# Tuning a minibinder against an archaeal carrier domain

Our target was a carrier domain-containing protein from Methanosarcinaceae, or possibly one domain of it: MEQVRDNILDYLKENSFMEREAVLGDNDSLTQNGIMDSIGLLELIDYICETYSIEIPEEMLTPENFDSLEGITTLINRLAK

We began with this 79-residue minibinder: SLLAAMSPEERERAFEAIVDRHAKRLLRIAKAEGLTGGSPELRRIKRSQLEAIERWFPEIDPAEIEAAFDARVEELEAQ

Backbone model:
Amino acid sequence: MEQVRDNILDYLKENSFMEREAVLGDNDSLTQNGIMDSIGLLELIDYICETYSIEIPEEMLTPENFDSLEGITTLINRLAK
Amino acid sequence: SLLAAMSPEERERAFEAIVDRHAKRLLRIAKAEGLTGGSPELRRIKRSQLEAIERWFPEIDPAEIEAAFDARVEELEAQ
């Protein structure tokens, strides 16, 4: 079950980054699809750190890790055990 | 890294956004739990919010972070 993925989608919709009916593919770029700018992405990461009680090393704060649902889900699963 | 790519102006706006998020969280918890200023529980929660901000902005003096946080809380309470 991809509960992390669904939590991130809920966050995006609840905070008006995307419409409730919108579809976002797992590898779609959040920034290139206009869903977020860099500051919005930092806010999302801050939400993730709070929600999953994780600390993310600065070297892991890269587009490969956080600019798609797949990247975010993979990193959270790795860091949160 | 995302942080390294931010201009000074972007980092300033990011700081304001993160402070705002944590100030709002403090106020939501205080309201939900009926906590007033000065309570030990509220002070502990405030400290945790400040620590989260400090992790994002280790270059900023913690006293400056707290001042910005307190100012934002005051603004929100006035709304």
């Amino acid at each position: 079950m991809e509960q992390v993925r669904d939590n991130i989608l809920d966050y995006l919709k609840e905070n008006s980054f995307m419409e409730r009916e919108a579809v976002l593919g797992d590898n779609d770029s959040l920034t290139q699809n206009g869903i977020m700018d860099s500051i919005g992405l930092l806010e999302l990461i801050d939400y993730i750190c709070e929600t999953y009680s994780i600390e993310i090393p600065e070297e892991m704060l890269t587009p490969e890790n956080f600019d798609s649902l797949e990247g975010i889900t993979t990193l959270i699963n790795r860091l949160a055990k | 890294s995302l942080l390294a790519a931010m201009s000074p102006e972007e980092r300033e706006r990011a700081f304001e956004a993160i402070v705002d998020r944590h100030a709002k969280r403090l106020l939501r918890i205080a309201k939900a739990e009926g906590l007033t200023g000065g309570s030990p529980e509220l002070r502990r929660i405030k400290r945790s919010q400040l620590e989260a901000i400090e992790r994002w902005f280790p270059e900023i003096d913690p006293a400056e972070i707290e001042a910005a946080f307190d100012a934002r809380v005051e603004e929100l309470e006035a709304q």

Let's look at the site. The target offered a mostly helical surface, with a hydrophobic patch around I39, L41, L42, I45 and L61, and an acidic stretch of E43, D46 and E50 beside it. The binder met this surface with its N-terminal loop, its first helix and W56 from its second helix.

All the structures and binding effects here were predicted by computer, and none was measured. A script chose the mutations and made each mutant from the best design so far, which I'll call the template.

## 1. L2G/A14G/I18L

In the template, L2 rested on target L41 and formed a backbone hydrogen bond with target L61. A14 grazed the target's I39 and L42, while I18 sat against its L42, E43 and D46.

Predicted affinity fell, so the template stayed. G2 only brushed target L61, L18 lacked the contact with target E43, and the binder's M6 came away from target I39 and L42. A flexible glycine may have loosened the whole N-terminal loop.

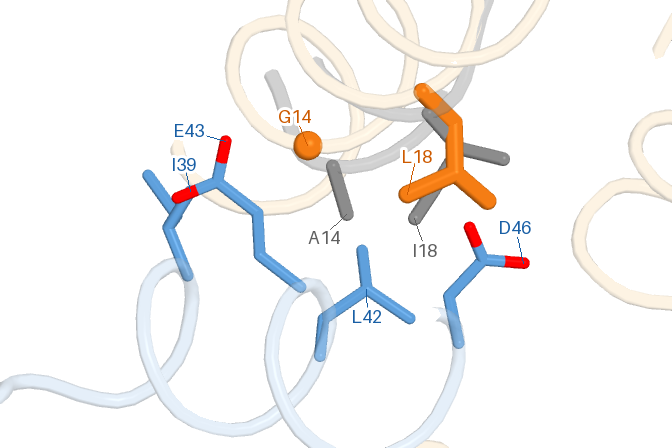
I18L and A14G are shown with old side chains in gray, new ones in orange, and target I39, L42, E43 and D46 in blue. Each close-up shows one of several predicted models, with close polar atoms joined by dashes; the text follows the consensus of the predictions, so the two can differ.

## 2. L3F/A14V/R21V

L3 leaned on target L42, with A14 in light contact nearby. R21 lay across target E43, D46 and Y47 and formed salt bridges with D46 and E50.

This mutant underperformed badly in silico, and it could not be placed reliably on the target. My first suspect was R21V, since a short, neutral valine cannot pair with acids, but the other mutations may have contributed.

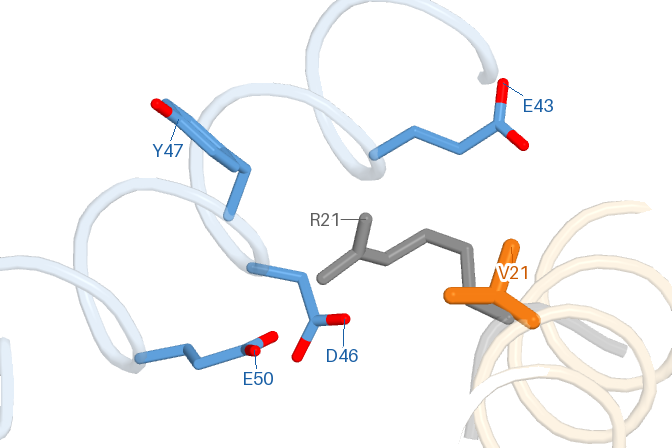
R21V is overlaid on the template's pose, beside target E43, D46, Y47 and E50.

## 3. A14S/R21K/R25S

Here A14, at the edge of the hydrophobic patch, became polar. R21, the partner of target D46 and E50, kept its charge, while R25, also paired with E50, became neutral.

Predicted affinity fell steeply, and no dependable complex emerged. Charge alone may not have been enough at position 21, because lysine lacks arginine's broad hydrogen-bonding head, though this mutant did not isolate that effect.

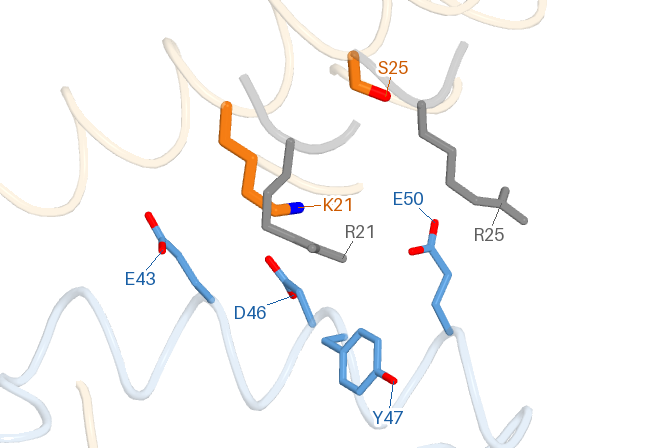
R21K and R25S appear with target E43, D46, Y47 and E50.

## 4. R13W/A17K/R21Q

Along the binder's first helix, R13 touched target I39, A17 touched target E43, and R21 bridged target D46 and E50.

The result was a large fall in predicted affinity, with the binding geometry unresolved. Glutamine cannot form salt bridges, and a new positive charge a helical turn away apparently did not compensate.

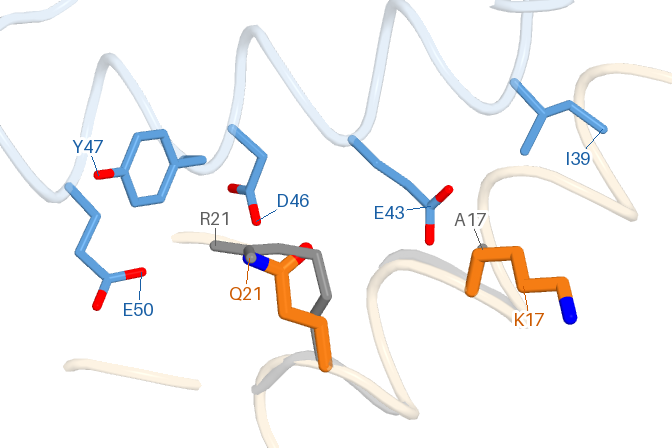
R21Q and A17K are laid onto the template's pose, near target E43, D46, Y47 and E50.

## 5. L3Y/E10D

Now back to the loop, where L3 pressed on target L42. E10, which only skimmed target S38 and I39, lost a carbon.

In silico, the pair underperformed by a wide margin and gave no trustworthy pose. Both mutants with a ring at position 3 had now fared poorly, which suggested limited room there, although neither ring was tested alone.

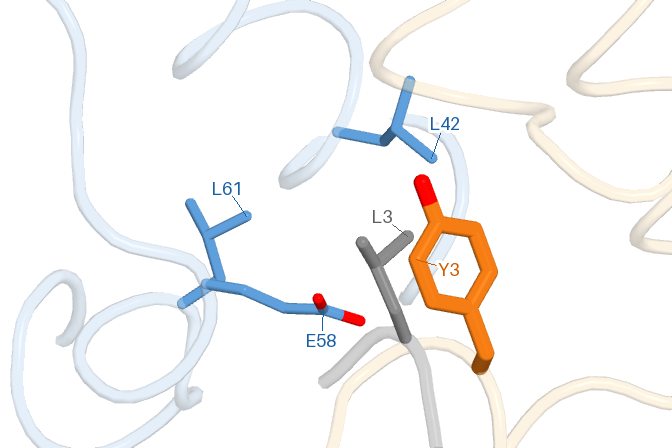
L3Y is shown among target L42, E58 and L61.

## 6. L2I/R13M/R25Y

These mutations spanned the interface: L2 contacted target L41 and L61, R13 lay on target I39, and R25 paired with target E50.

Predicted affinity fell sharply. With no reliable structure, the contacts could not tell us whether the cause was the reshaped loop residue, either arginine replacement, or the combination.

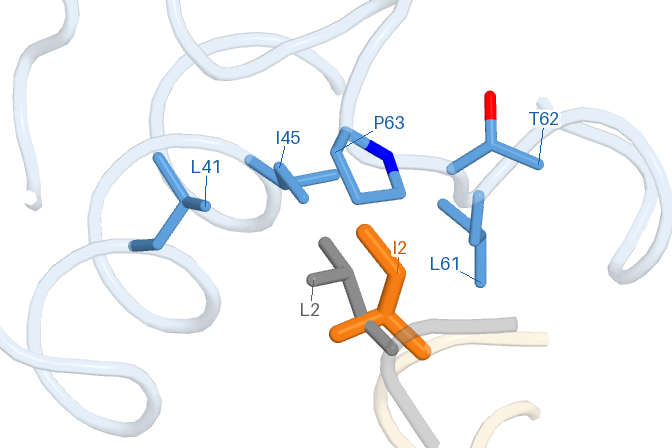
L2I is superimposed on the template's pose, with target L41, I45, L61, T62 and P63.

## 7. E10D/I18V

Each side chain here shrank by one carbon. E10 was peripheral, near target S38 and I39, whereas I18 sat centrally against target L42, E43 and D46.

The mutant greatly underperformed in silico, and its position on the target became uncertain. Valine may have left a gap in the interface. Notice, though, that E10D was also in mutant 5 and could have hurt both.

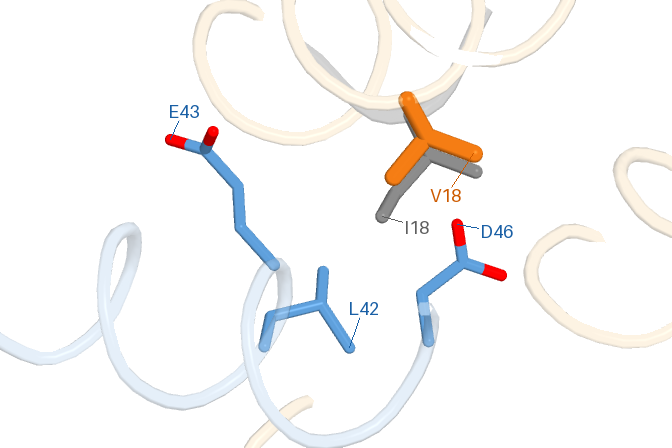
I18V faces target L42, E43 and D46.

## 8. L2F/R13Q/A17P

Before these mutations, L2 met target L41 and L61, R13 met target I39, and A17 met target E43.

Predicted affinity fell far below the template's, and no clear binding mode remained. Proline was a plausible culprit, since it lacks the backbone NH that a helix relies on. The larger ring at position 2 might also have crowded the loop.

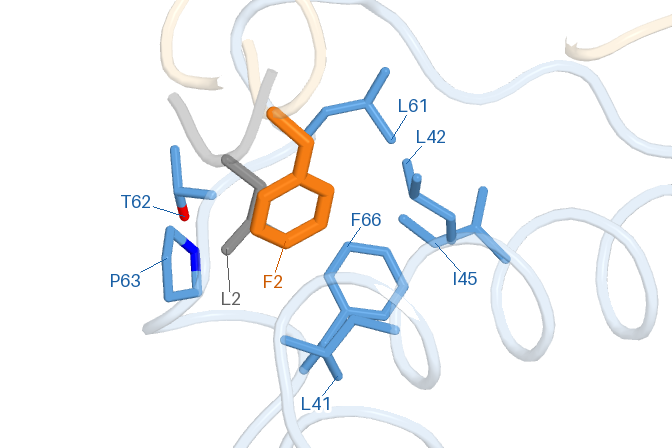
L2F is drawn with target L41, L42, I45, L61, T62, P63 and F66.

## 9. E10H/W56N

E10 made only glancing contact with target S38 and I39. W56 covered target L42, I45, D46 and L61 and hydrogen-bonded to D46.

We saw a severe fall in predicted affinity and no convincing complex. Tryptophan offers a broad nonpolar face together with an NH donor, which suits a spot where hydrophobic and acidic surfaces meet. Asparagine was probably too small and polar to stand in.

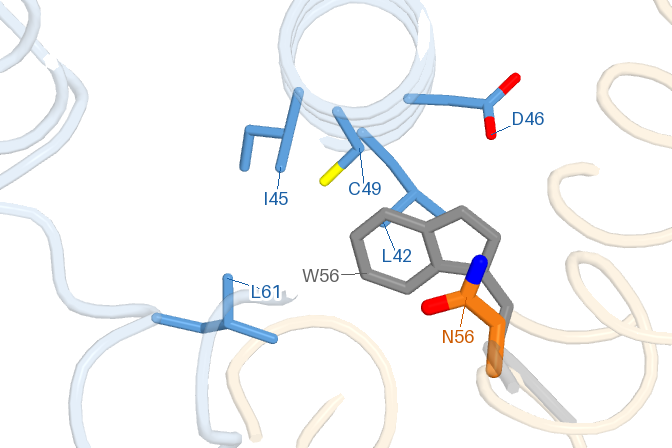
W56N is placed on the template's pose, against target L42, I45, D46, C49 and L61.

## 10. L2I/L3P/R25E

The template was still the starting design, with L2 on target L41 and L61, L3 on target L42, and R25 salt-bridged to target E50.

Predicted affinity rose, and this mutant became the template. I2 kept the backbone hydrogen bond to target L61 and nestled among target L41, L61, T62, P63 and F66, while P3 rested on that same L61. E25 sat close to the like charge of target E50, but binder Q49 gained a hydrogen bond to that acid. Binder E10 also settled onto target I39, and R21 left target E43.

Proline may have stiffened the loop and helped seat the isoleucine, outweighing the repulsion. L2I had also been in mutant 6, so it did not guarantee a gain.

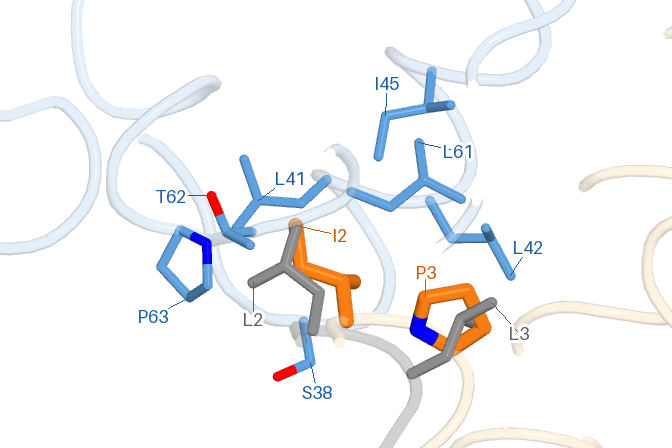
L2I and L3P appear beside target S38, L41, L42, I45, L61, T62 and P63.

## 11. R13E/Q49I/R55P

In the new template, R13 lay against target I39, Q49 hydrogen-bonded to target E50, and R55 had no lasting contact.

This combination heavily underperformed in silico, leaving no pose to trust. Proline could have distorted the second helix, and reversing the charge at position 13 may have been costly near an acidic target.

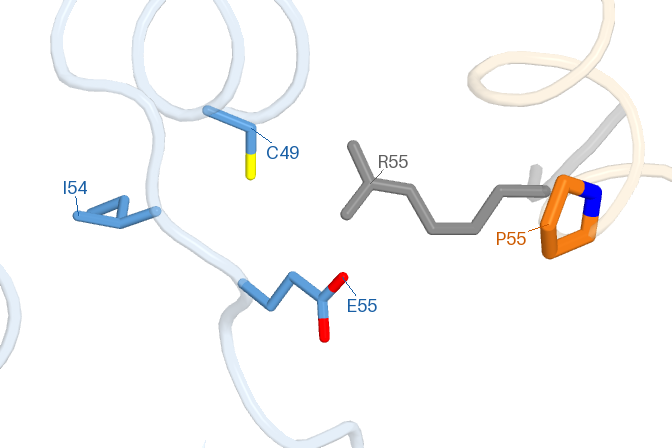
R55P is overlaid on the template's pose, near target C49, I54 and E55.

## 12. M6I/R55K

M6 stretched over target S38, I39 and L42, while R55 had no regular partner. Both mutations preserved the general chemistry.

Predicted affinity nevertheless fell a long way, and the placement was unreliable. I suspected position 6, where branched isoleucine might not follow the surface as the longer, more flexible methionine did.

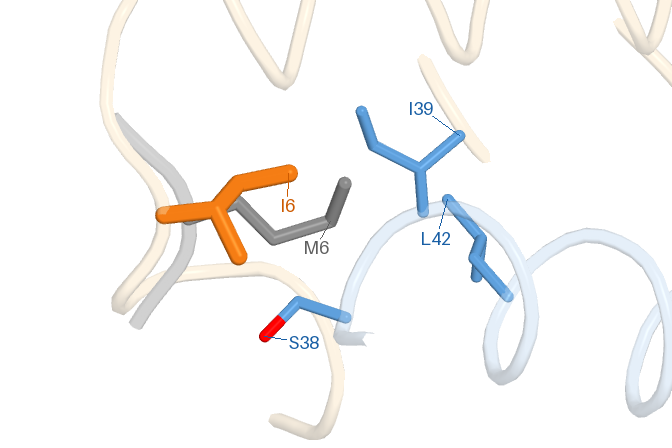
M6I is set on the template's pose, with target S38, I39 and L42.

## 13. A4S/E10S

Serine replaced both A4, which just reached target E58, and E10, which now rested on target I39.

The mutant underperformed markedly in silico, without a well-defined complex. Shortening residue 10 may have uncovered target I39, but such modest contacts did not fully explain so large a loss.

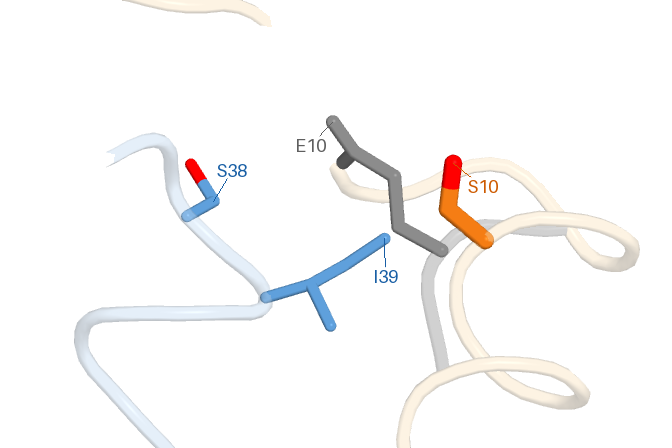
E10S is superimposed on the template's pose, next to target S38 and I39.

## 14. M6K/A17G

M6 covered target S38, I39 and L42, and the methyl group of A17 met target E43.

Predicted affinity fell drastically, and the binder found no definite seat. Lysine would have put a charge against hydrophobic residues, and glycine tends to weaken helices, so either could have been responsible.

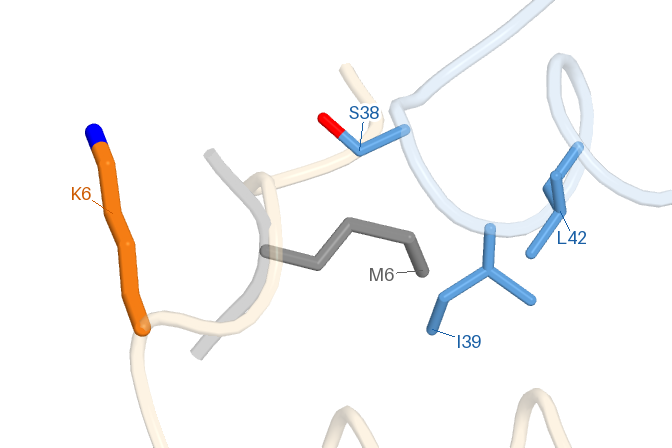
M6K is laid onto the template's pose, opposite target S38, I39 and L42.

## 15. E25K/Q49L/R55Q

Consider target E50: the binder's E25 put a like charge beside it, and Q49 hydrogen-bonded to it. R55 made no consistent contact.

This mutant strongly underperformed in silico. K25 did form a salt bridge with target E50, and R21 gained a hydrogen bond to the backbone of target E43, while L49 hardly reached E50. Leucine may have suited that polar edge poorly, but the contacts did not account for the size of the fall. A new salt bridge was no assurance of a better prediction.

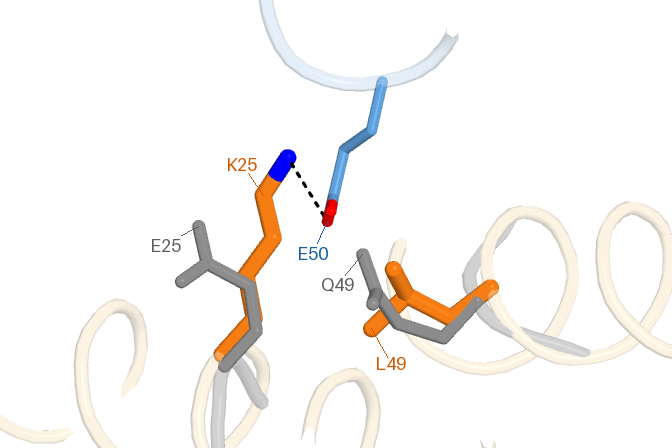
E25K and Q49L are shown around target E50.

## 16. H22R/Q49H

H22 lay against target D46 and hydrogen-bonded to it, while Q49 donated its hydrogen bond to target E50.

The pair outperformed the template in silico and was carried forward. R22 formed a salt bridge with target D46 and extended to E50. H49 only brushed target E50, and R21 no longer packed against D46. The likeliest explanation was a long, positive side chain reaching into the acidic stretch, although H22R was never tested alone.

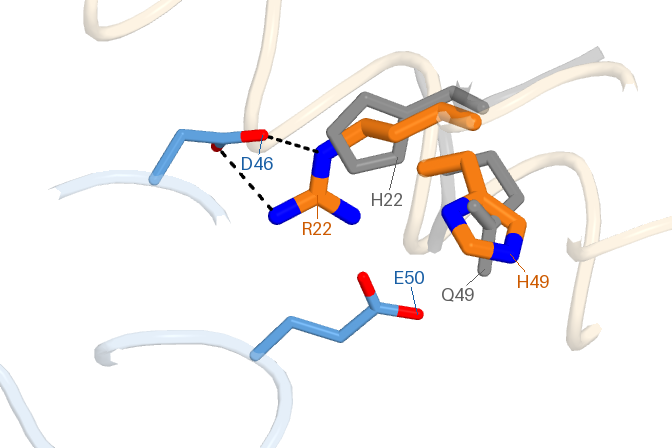
H22R and Q49H face target D46 and E50.

## 17. E10V/W56L

E10 touched target I39. W56 still spanned target L42, I45, D46 and L61, with its hydrogen bond to D46.

Predicted affinity fell substantially. V10 kept the contact with target I39, but L56 touched only target D46, without a hydrogen bond. Elsewhere, binder A14 met target I39, F57 met target L42, and R55 formed a salt bridge with target E55. These gains apparently could not replace the tryptophan's ring, a reading consistent with mutant 9.

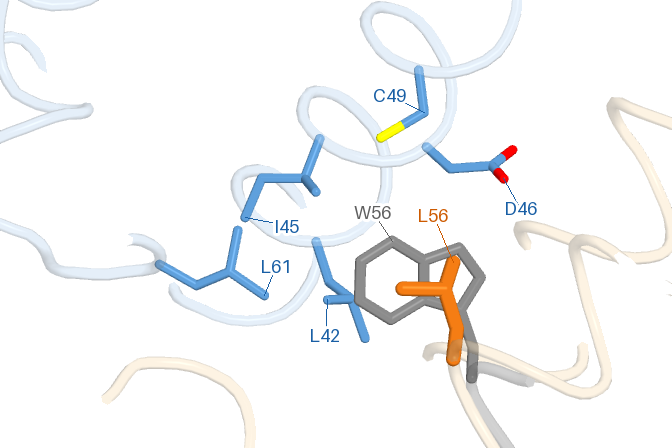
W56L is drawn with target L42, I45, D46, C49 and L61.

## 18. S1D/R13E/E25P

S1 hydrogen-bonded to target E58 and lay on target L61. R13 contacted target I39, and E25 remained near target E50.

There was a steep fall in predicted affinity, with no credible docking arrangement. D1 may have been repelled by target E58, E13 added more negative charge, and proline could have disrupted the first helix.

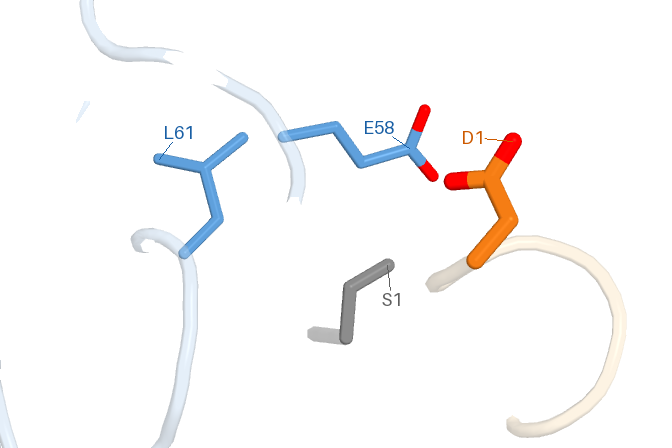
S1D is overlaid on the template's pose, beside target E58 and L61.

## 19. A17N/T36S/R55H

A17 rested on target E43, whereas neither T36 nor R55 touched the target consistently.

Predicted affinity rose, and all three mutations were kept. N17 stayed against target E43 and added a hydrogen bond to it, while I2 gained contact with target I45. S36 and H55 had no persistent partners. The amide's bond to the acid was a plausible source of the gain, though indirect effects of the other mutations remained possible.

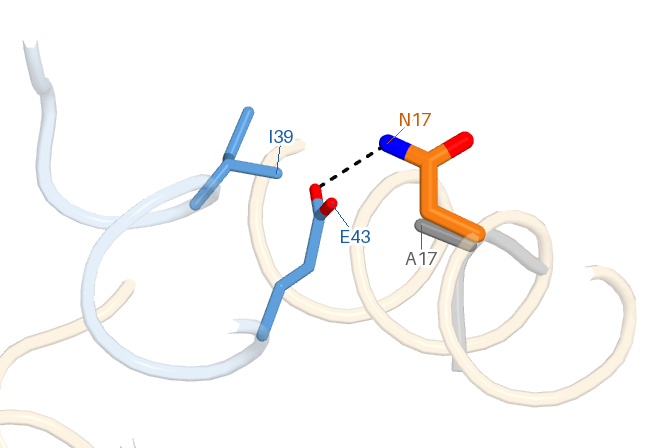
A17N appears with target I39 and E43.

## What the predictions favored

Mutant 19 was the best design overall, carrying L2I/L3P/A17N/H22R/R25E/T36S/Q49H/R55H. It far outperformed the starting design in silico, and its interface was predicted with confidence.

Here is its sequence: SIPAAMSPEERERAFENIVDRRAKELLRIAKAEGLSGGSPELRRIKRSHLEAIEHWFPEIDPAEIEAAFDARVEELEAQ

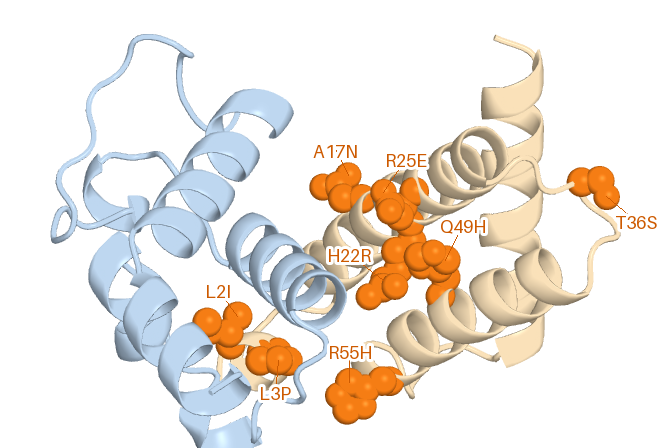
The whole final complex shows the target in pale blue, the binder in pale orange, and side chains that differ from the start as orange spheres.

So what did this target want? Since the mutations always came in groups, the answers are inferences. On the hydrophobic patch, the predictions favored a closely fitted binder loop: isoleucine at position 2 with its backbone bonded to target L61, proline at 3, and flexible methionine at 6. Serine at 1 supplied a hydrogen bond to target E58, and the long side chains of E10 and R13 covered target I39. Where the hydrophobic and acidic surfaces met, the favored designs kept isoleucine at 18 and tryptophan at 56.

Along the acidic stretch, the predictions favored hydrogen-bond donors and positive charge, with asparagine at binder position 17 for target E43, and arginines at 21 and 22 for target D46 and E50. A salt bridge from position 25 was dispensable.

As for what to avoid, predicted affinity fell in mutants that shrank binder residues 18 or 56, replaced M6, E10, R13 or R21, put aromatic rings at 2 or 3, or introduced proline into a helix. Above all, the predictions favored snug nonpolar packing from target I39 across to L61, with arginines reaching into the acids alongside.